Biochemist: The target is a DUF669 domain-containing protein from Veillonella seminalis.

Target sequence: MIQIKTDKRQGYMTDGGKKVPYGVYKCVVTAIGVDYTGNVPYFYLKVKVLTGEHRDEYINIYQAIDTGYGIWVVNRWLQALHDNISVEFKNYQSYTELIQTILATIKDKTVFTIDYQKDNVSLVKEG

Starting binder: GLTFLDLLKRYGGGNPEILKSFFAPENREKPVKEMKKHFTEEERKVIKDSLENDPEEIKKYLEELSSDPKLFDLFTEFRDYVLKNL

Structural biologist: All structures and outcomes here are computed predictions, not measurements.

Biochemist: What do the binder replacements Arg10→Met, Tyr11→Gln, Glu17→Tyr and Ile18→His do?

Structural biologist: They are predicted to destabilize the complex greatly, leaving no reliable placement. In the starting design, Tyr11 on helix 1 lies against target Trp72, Asn75, Arg76 and Gln79, while Ile18 on helix 2 meets target Gly68, Ile71, Trp72 and Phe89. Polar substitutes may suit these partly greasy surfaces poorly, though no single replacement can be blamed.

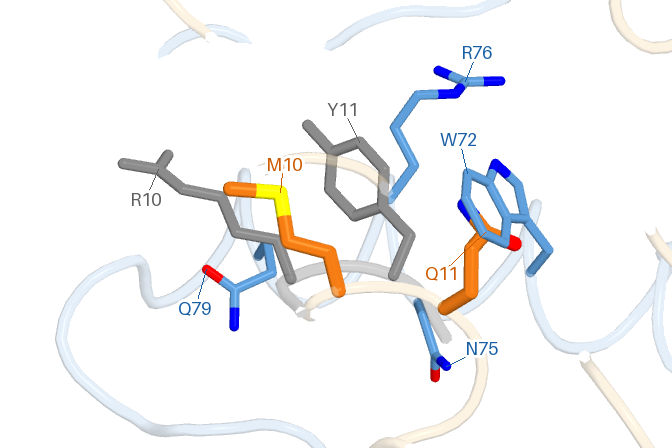
Tyr11→Gln and Arg10→Met near target Trp72, Asn75, Arg76 and Gln79, with old side chains gray, new ones orange and target residues blue. Here and below, any dashes link polar atoms that lie close in one sampled model; the description keeps to bonds found in a majority of the models.

Biochemist: And Ala24→Leu with Glu26→Ser?

Structural biologist: The pair is predicted to be very damaging, and the binder's position becomes uncertain. Loop residue Ala24 and Glu26 on helix 3 only graze the target around Thr6, so their contacts don't explain it.

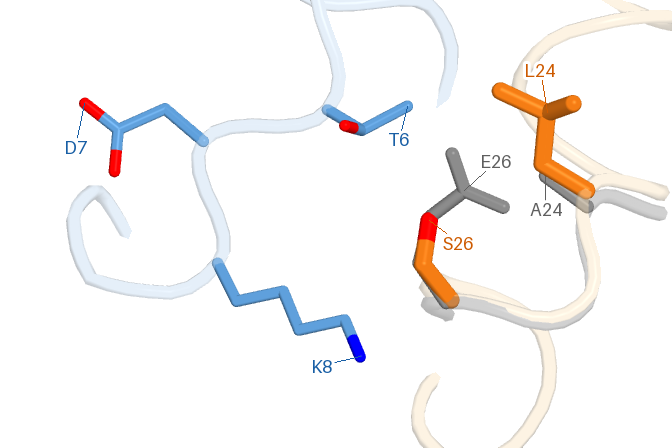
Glu26→Ser and Ala24→Leu beside target Thr6, Asp7 and Lys8.

Biochemist: What about Ile18→Thr, Ser21→Thr, Glu26→Asp and Lys30→Leu?

Structural biologist: Binding is predicted to weaken sharply, with no dependable arrangement. Ser21 on helix 2 hydrogen-bonds to the backbone of target Gly68 and Tyr69, and Lys30 rests on that tyrosine. Threonine might crowd the backbone at 21 or be too polar at 18.

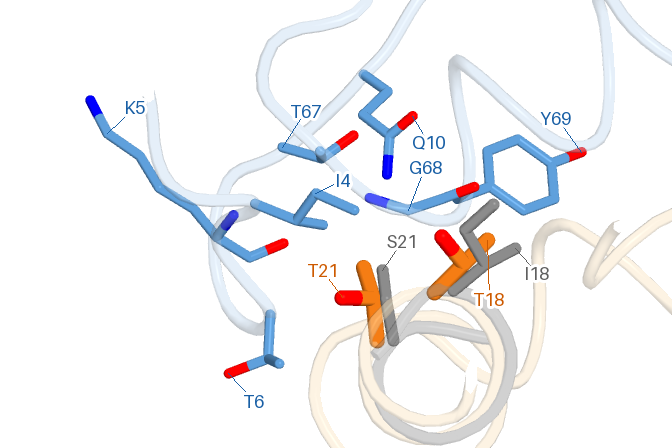
Ser21→Thr and Ile18→Thr near target Ile4, Gly68 and Tyr69.

Biochemist: How does Gly12→Pro with Glu34→Asp fare?

Structural biologist: It is predicted to destabilize the complex severely, and no clear fit emerges. Glu34 on helix 3 forms a salt bridge with target Arg76; aspartate keeps the charge with less reach. Gly12 hardly meets the target, but proline could distort its loop.

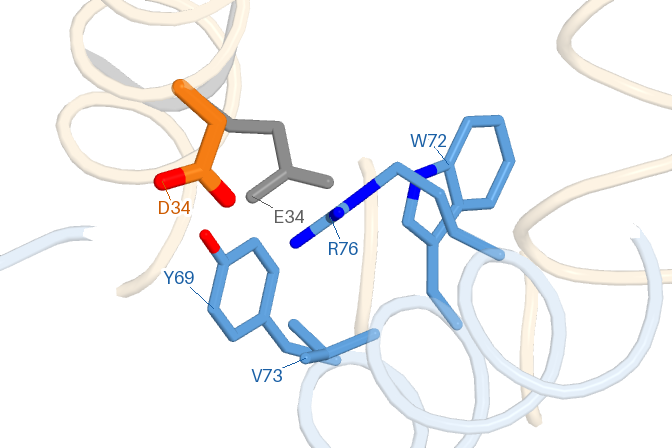
Glu34→Asp beside target Tyr69, Trp72 and Arg76.

Biochemist: Next come Tyr11→Phe, Glu17→Leu, Phe22→Glu and Glu26→Met.

Structural biologist: This set is predicted to be highly damaging, with the docking unresolved. Phe22 on helix 2 sits against target Tyr69 and Trp72, and placing a charge between those rings is one plausible cost among the four.

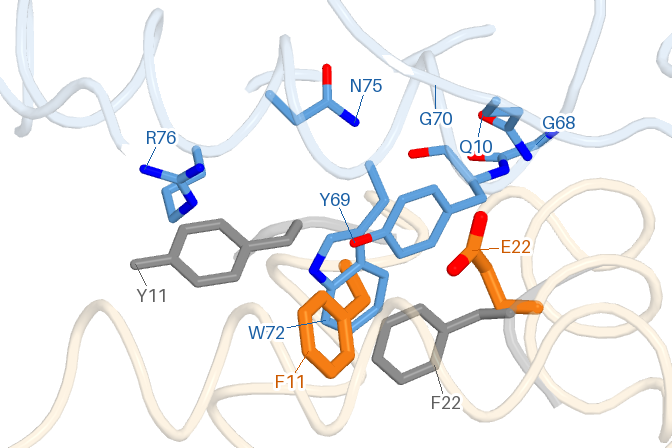
Tyr11→Phe and Phe22→Glu near target Tyr69, Trp72 and Arg76.

Biochemist: What happens with Leu8→Met and Lys30→His?

Structural biologist: They are predicted to be tolerated, with little net change, so the starting design stays. Histidine lies against target Tyr69 as lysine does. Methionine on helix 1 loosens leucine's contact with target Trp72, and binder Glu34 no longer presses against Arg76. Those close contacts appear to have some slack.

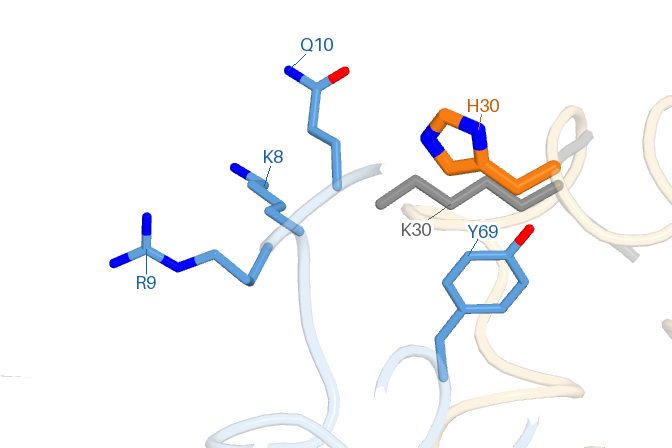
Lys30→His beside target Lys8, Gln10 and Tyr69.

Biochemist: And Leu7→Ile, Leu8→Met, Glu34→Ser and Lys37→Tyr?

Structural biologist: They are predicted to weaken binding greatly, and the binder cannot be placed with confidence. Leu7 contacts target Trp72, and Lys37 on helix 3 hydrogen-bonds to the backbone of target Asp119. Serine cannot keep the salt bridge to Arg76. Met8, tolerated in the previous round, seems the least likely cause.

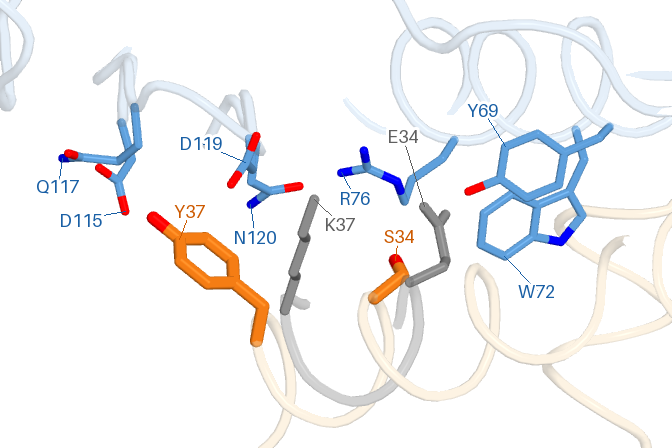
Lys37→Tyr and Glu34→Ser near target Arg76, Asp119 and Asn120.

Biochemist: What of Asn15→Gln with Leu19→Met?

Structural biologist: The pair is predicted to be severely damaging, giving no trustworthy structure. Loop residue Asn15 hydrogen-bonds to the backbone of target Phe89, and Leu19 on helix 2 touches target Trp72. Glutamine's extra carbon could misalign that bond, though methionine may contribute.

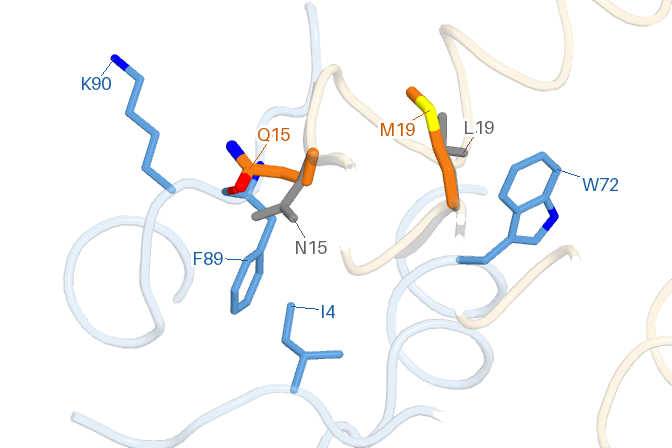
Asn15→Gln and Leu19→Met near target Trp72 and Phe89.

Biochemist: How about Ile18→Val and His38→Asn?

Structural biologist: These are predicted to strengthen binding greatly, and both are carried forward. Valine keeps target Gly68, Ile71 and Phe89, trading Trp72 for Ile4. On helix 3, histidine only leans on target Arg76, whereas asparagine adds hydrogen bonds to Arg76 and Asn120. Binder Phe22 gains Gly68, while Glu17, Leu19 and Ser21 each lose a contact. A reseated helix 2 and better polar pairing may both help.

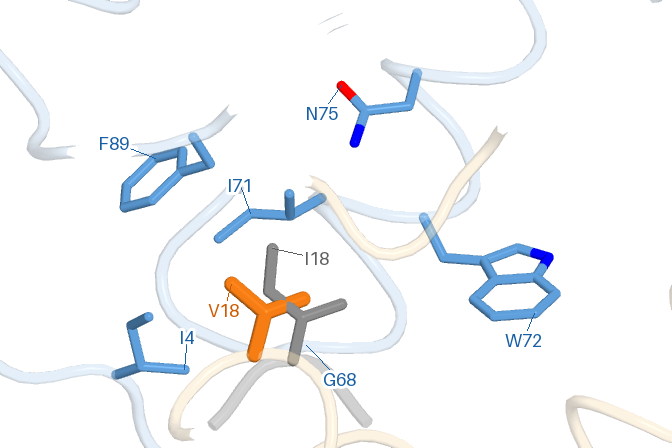
Ile18→Val among target Ile4, Gly68, Ile71, Trp72 and Phe89.

Biochemist: On that new design, what do Leu7→Phe and Lys30→Glu do?

Structural biologist: They are predicted to destabilize the complex markedly, leaving its geometry in doubt. Lys30 here hydrogen-bonds to the backbone of target Lys8 and Gln10, and glutamate cannot donate such bonds. Phenylalanine may also be too bulky against target Trp72.

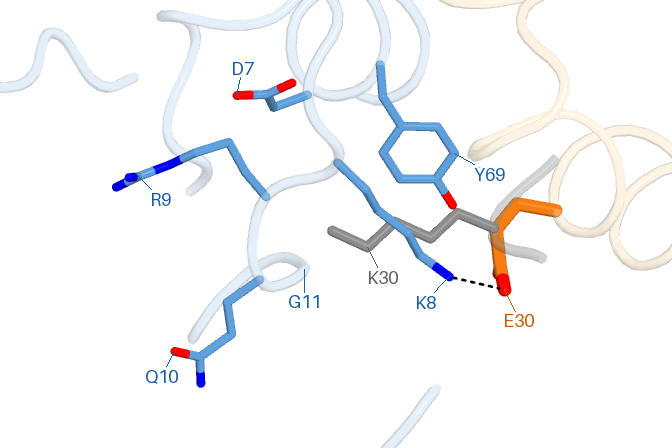
Lys30→Glu near target Lys8, Gln10 and Tyr69.

Biochemist: And Tyr11→Phe with Ala24→Ser?

Structural biologist: This is predicted to be very damaging, with no convincing placement. Ala24 now rests on target Thr6. Tyr11's hydrogen bond to target Asn75 uses its backbone, which phenylalanine retains, so the contacts offer no clear explanation. Its hydroxyl may matter, but Tyr11→Phe never appears alone.

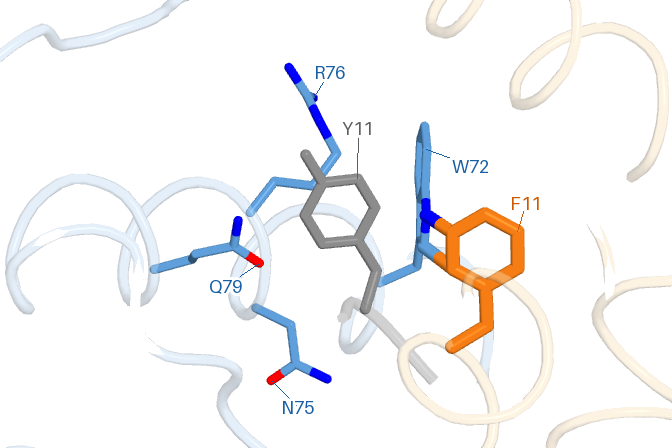
Tyr11→Phe beside target Trp72, Asn75, Arg76 and Gln79.

Biochemist: What about Ser21→Ile and Glu26→Asp?

Structural biologist: Binding is predicted to weaken steeply, and no settled arrangement appears. Ser21 hydrogen-bonds to the backbone of target Lys5 and Gly68, which isoleucine's side chain cannot do. Shortening Glu26 might also withdraw it from target Thr6 and Lys8.

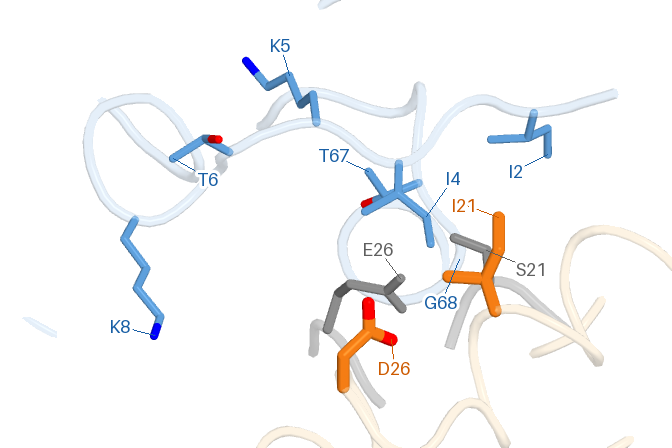
Ser21→Ile and Glu26→Asp near target Lys5, Thr6, Lys8 and Gly68.

Biochemist: Then Lys37→Glu with Asn38→Val?

Structural biologist: They are predicted to destabilize the complex heavily, leaving the binder's location unclear. Glutamate would replace a salt bridge to target Asp119 with like charges, and valine cannot make asparagine's hydrogen bonds to target Arg76 and Asn120. Either could hurt.

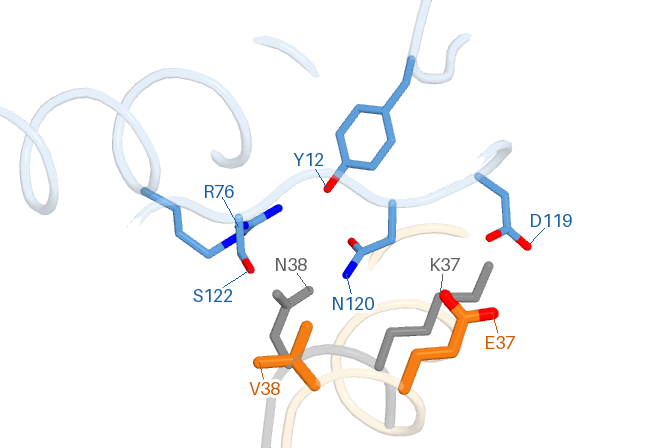
Asn38→Val and Lys37→Glu near target Arg76, Asp119 and Asn120.

Biochemist: How do Pro31→Val and Glu34→Asp compare?

Structural biologist: They are predicted to be advantageous, and both join the best design so far. Aspartate keeps the salt bridge to target Arg76 and adds contact with Tyr69, as does binder Asn27. Valine on helix 3, like proline, only brushes Tyr69. Binder Val18 loses Gly68, and Asn38 its hydrogen bond to Arg76. Since Asp34 fits here, the earlier loss with Gly12→Pro may reflect that proline or the different background.

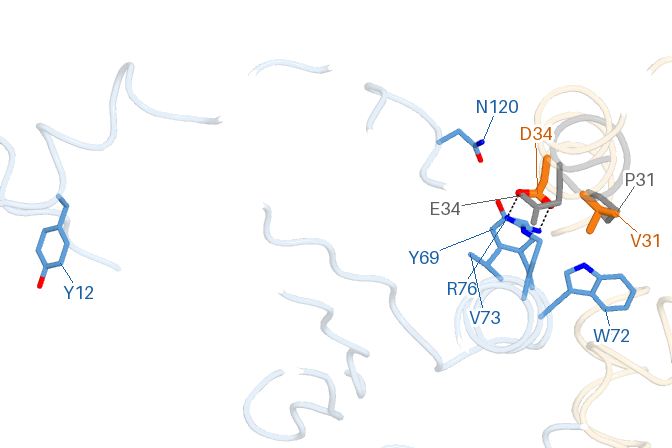
Glu34→Asp and Pro31→Val near target Tyr69, Trp72 and Arg76.

Biochemist: What follows from Lys33→Tyr and Asp34→Leu?

Structural biologist: The pair is predicted to be highly damaging, with no credible docking. Lys33 on helix 3 has no steady partner on the target, so losing Asp34's salt bridge to Arg76 is the likelier reason.

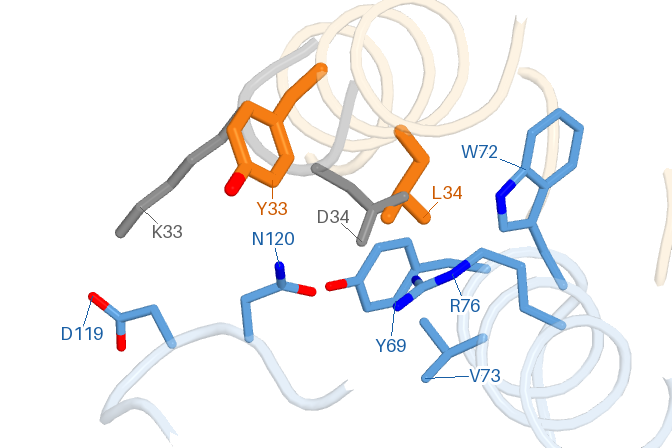
Asp34→Leu and Lys33→Tyr near target Tyr69, Arg76 and Asp119.

Biochemist: And Asn15→Ser with Phe22→Met?

Structural biologist: They are predicted to weaken binding greatly. Serine loses asparagine's hydrogen bond to target Phe89 and scarcely reaches it. Methionine keeps target Trp72 and exchanges Gly68 for Tyr69, which binder Asn27 leaves. Binder Val18 and Ser21 gain contact with Gly68, and Asn38 regains its bond to Arg76, yet these don't compensate. The lost loop bond may be the main cost.

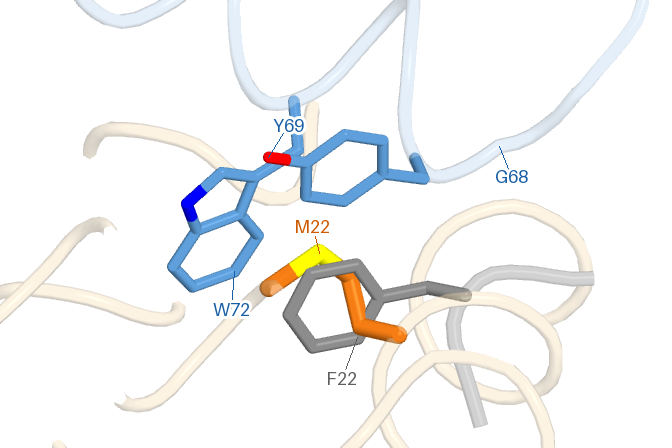
Phe22→Met beside target Gly68, Tyr69 and Trp72.

Biochemist: What about Phe4→Asp, Tyr11→Arg, Phe22→Tyr and Asp34→Gln?

Structural biologist: The complex is predicted to be strongly destabilized, with no definite fit. Arginine would put a positive charge beside target Arg76 just as glutamine removes its salt bridge. Positions 4 and 22 also become more polar near target Trp72, so several causes are possible.

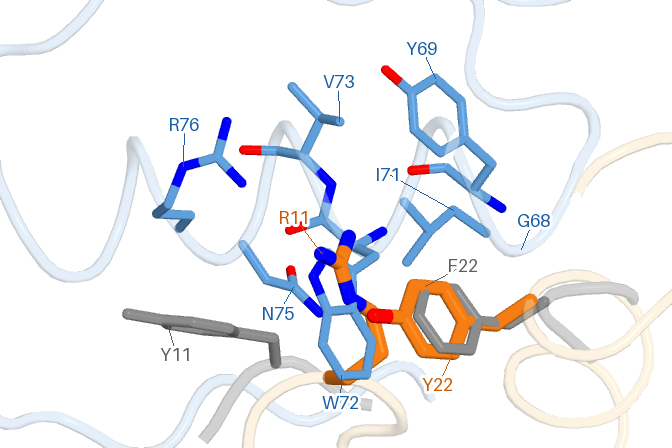
Tyr11→Arg and Phe22→Tyr near target Gly68, Trp72 and Arg76.

Biochemist: How does Ser21→Asp with Lys37→Glu do?

Structural biologist: It is predicted to be damaging. Aspartate keeps the hydrogen bond to target Gly68 and adds contact there and with Thr67, while binder Asn38 regains its bond to Arg76. Glutamate still touches target Asn120, but loses lysine's hydrogen bond and salt bridge to Asp119 and brings a like charge close to it, which probably outweighs those gains.

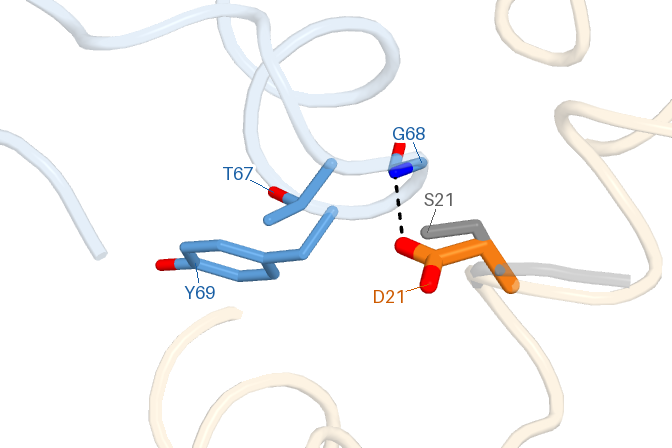
Ser21→Asp beside target Thr67, Gly68 and Tyr69.

Biochemist: And Phe22→Leu, Met35→Leu, Lys37→Asn and Phe72→Gln in the binder?

Structural biologist: Together they are predicted to stabilize the complex, and all are kept. Leu22 preserves contact with target Gly68 and Trp72. Asn37 gives up the bonds to target Asp119 but stays against Asn120, suggesting that lysine is dispensable if no repulsion replaces it. Leu35 just grazes Trp72, and position 72 on helix 6 has no steady target contact either way. Binder Asp34 gains a hydrogen bond to Trp72 while leaving Tyr69, Asn38 bonds to Arg76 again, and Leu8 leaves Trp72. No one replacement can take the credit.

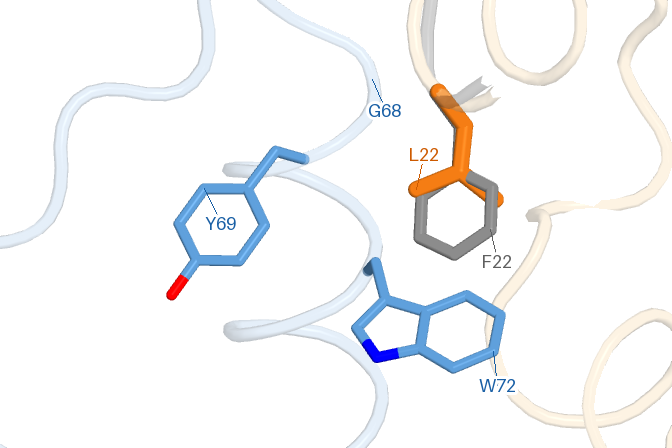
Phe22→Leu beside target Gly68, Tyr69 and Trp72.

Biochemist: Which design is best overall?

Structural biologist: This latest one, which has a confidently modelled interface and is predicted to bind far more strongly than the start.

Its sequence: GLTFLDLLKRYGGGNPEVLKSLFAPENREKVVKDLKNNFTEEERKVIKDSLENDPEEIKKYLEELSSDPKLQDLFTEFRDYVLKNL

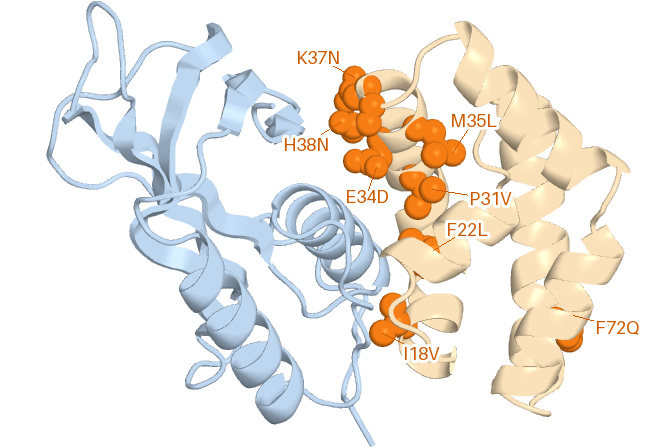
The whole final complex, with the target pale blue, the binder pale orange and side chains that differ from the start as orange spheres.

Biochemist: What does this target want from a binder?

Structural biologist: The predictions favor nonpolar cover for the target helix bearing Trp72: binder Leu7, Tyr11 and Leu22 against the tryptophan, and a compact Val18 against Ile71 and Phe89. Around that patch, they favor backbone hydrogen bonds, from binder Gly13 and Asn15 to Phe89 and from Ser21 to Gly68. On helix 3, they favor an acid at 34 and asparagine at 38 facing target Arg76, with Asn27 and Lys30 on Tyr69. Position 37 accepts lysine or asparagine, and in the final design Lys33 supplies the salt bridge to target Asp119.

They disfavor an acid at 37, losing the acid at 34, polar substitutes at 18 or 22, and changes to Tyr11 or Asn15. Each warning comes from combined replacements, so the individual causes remain inferences.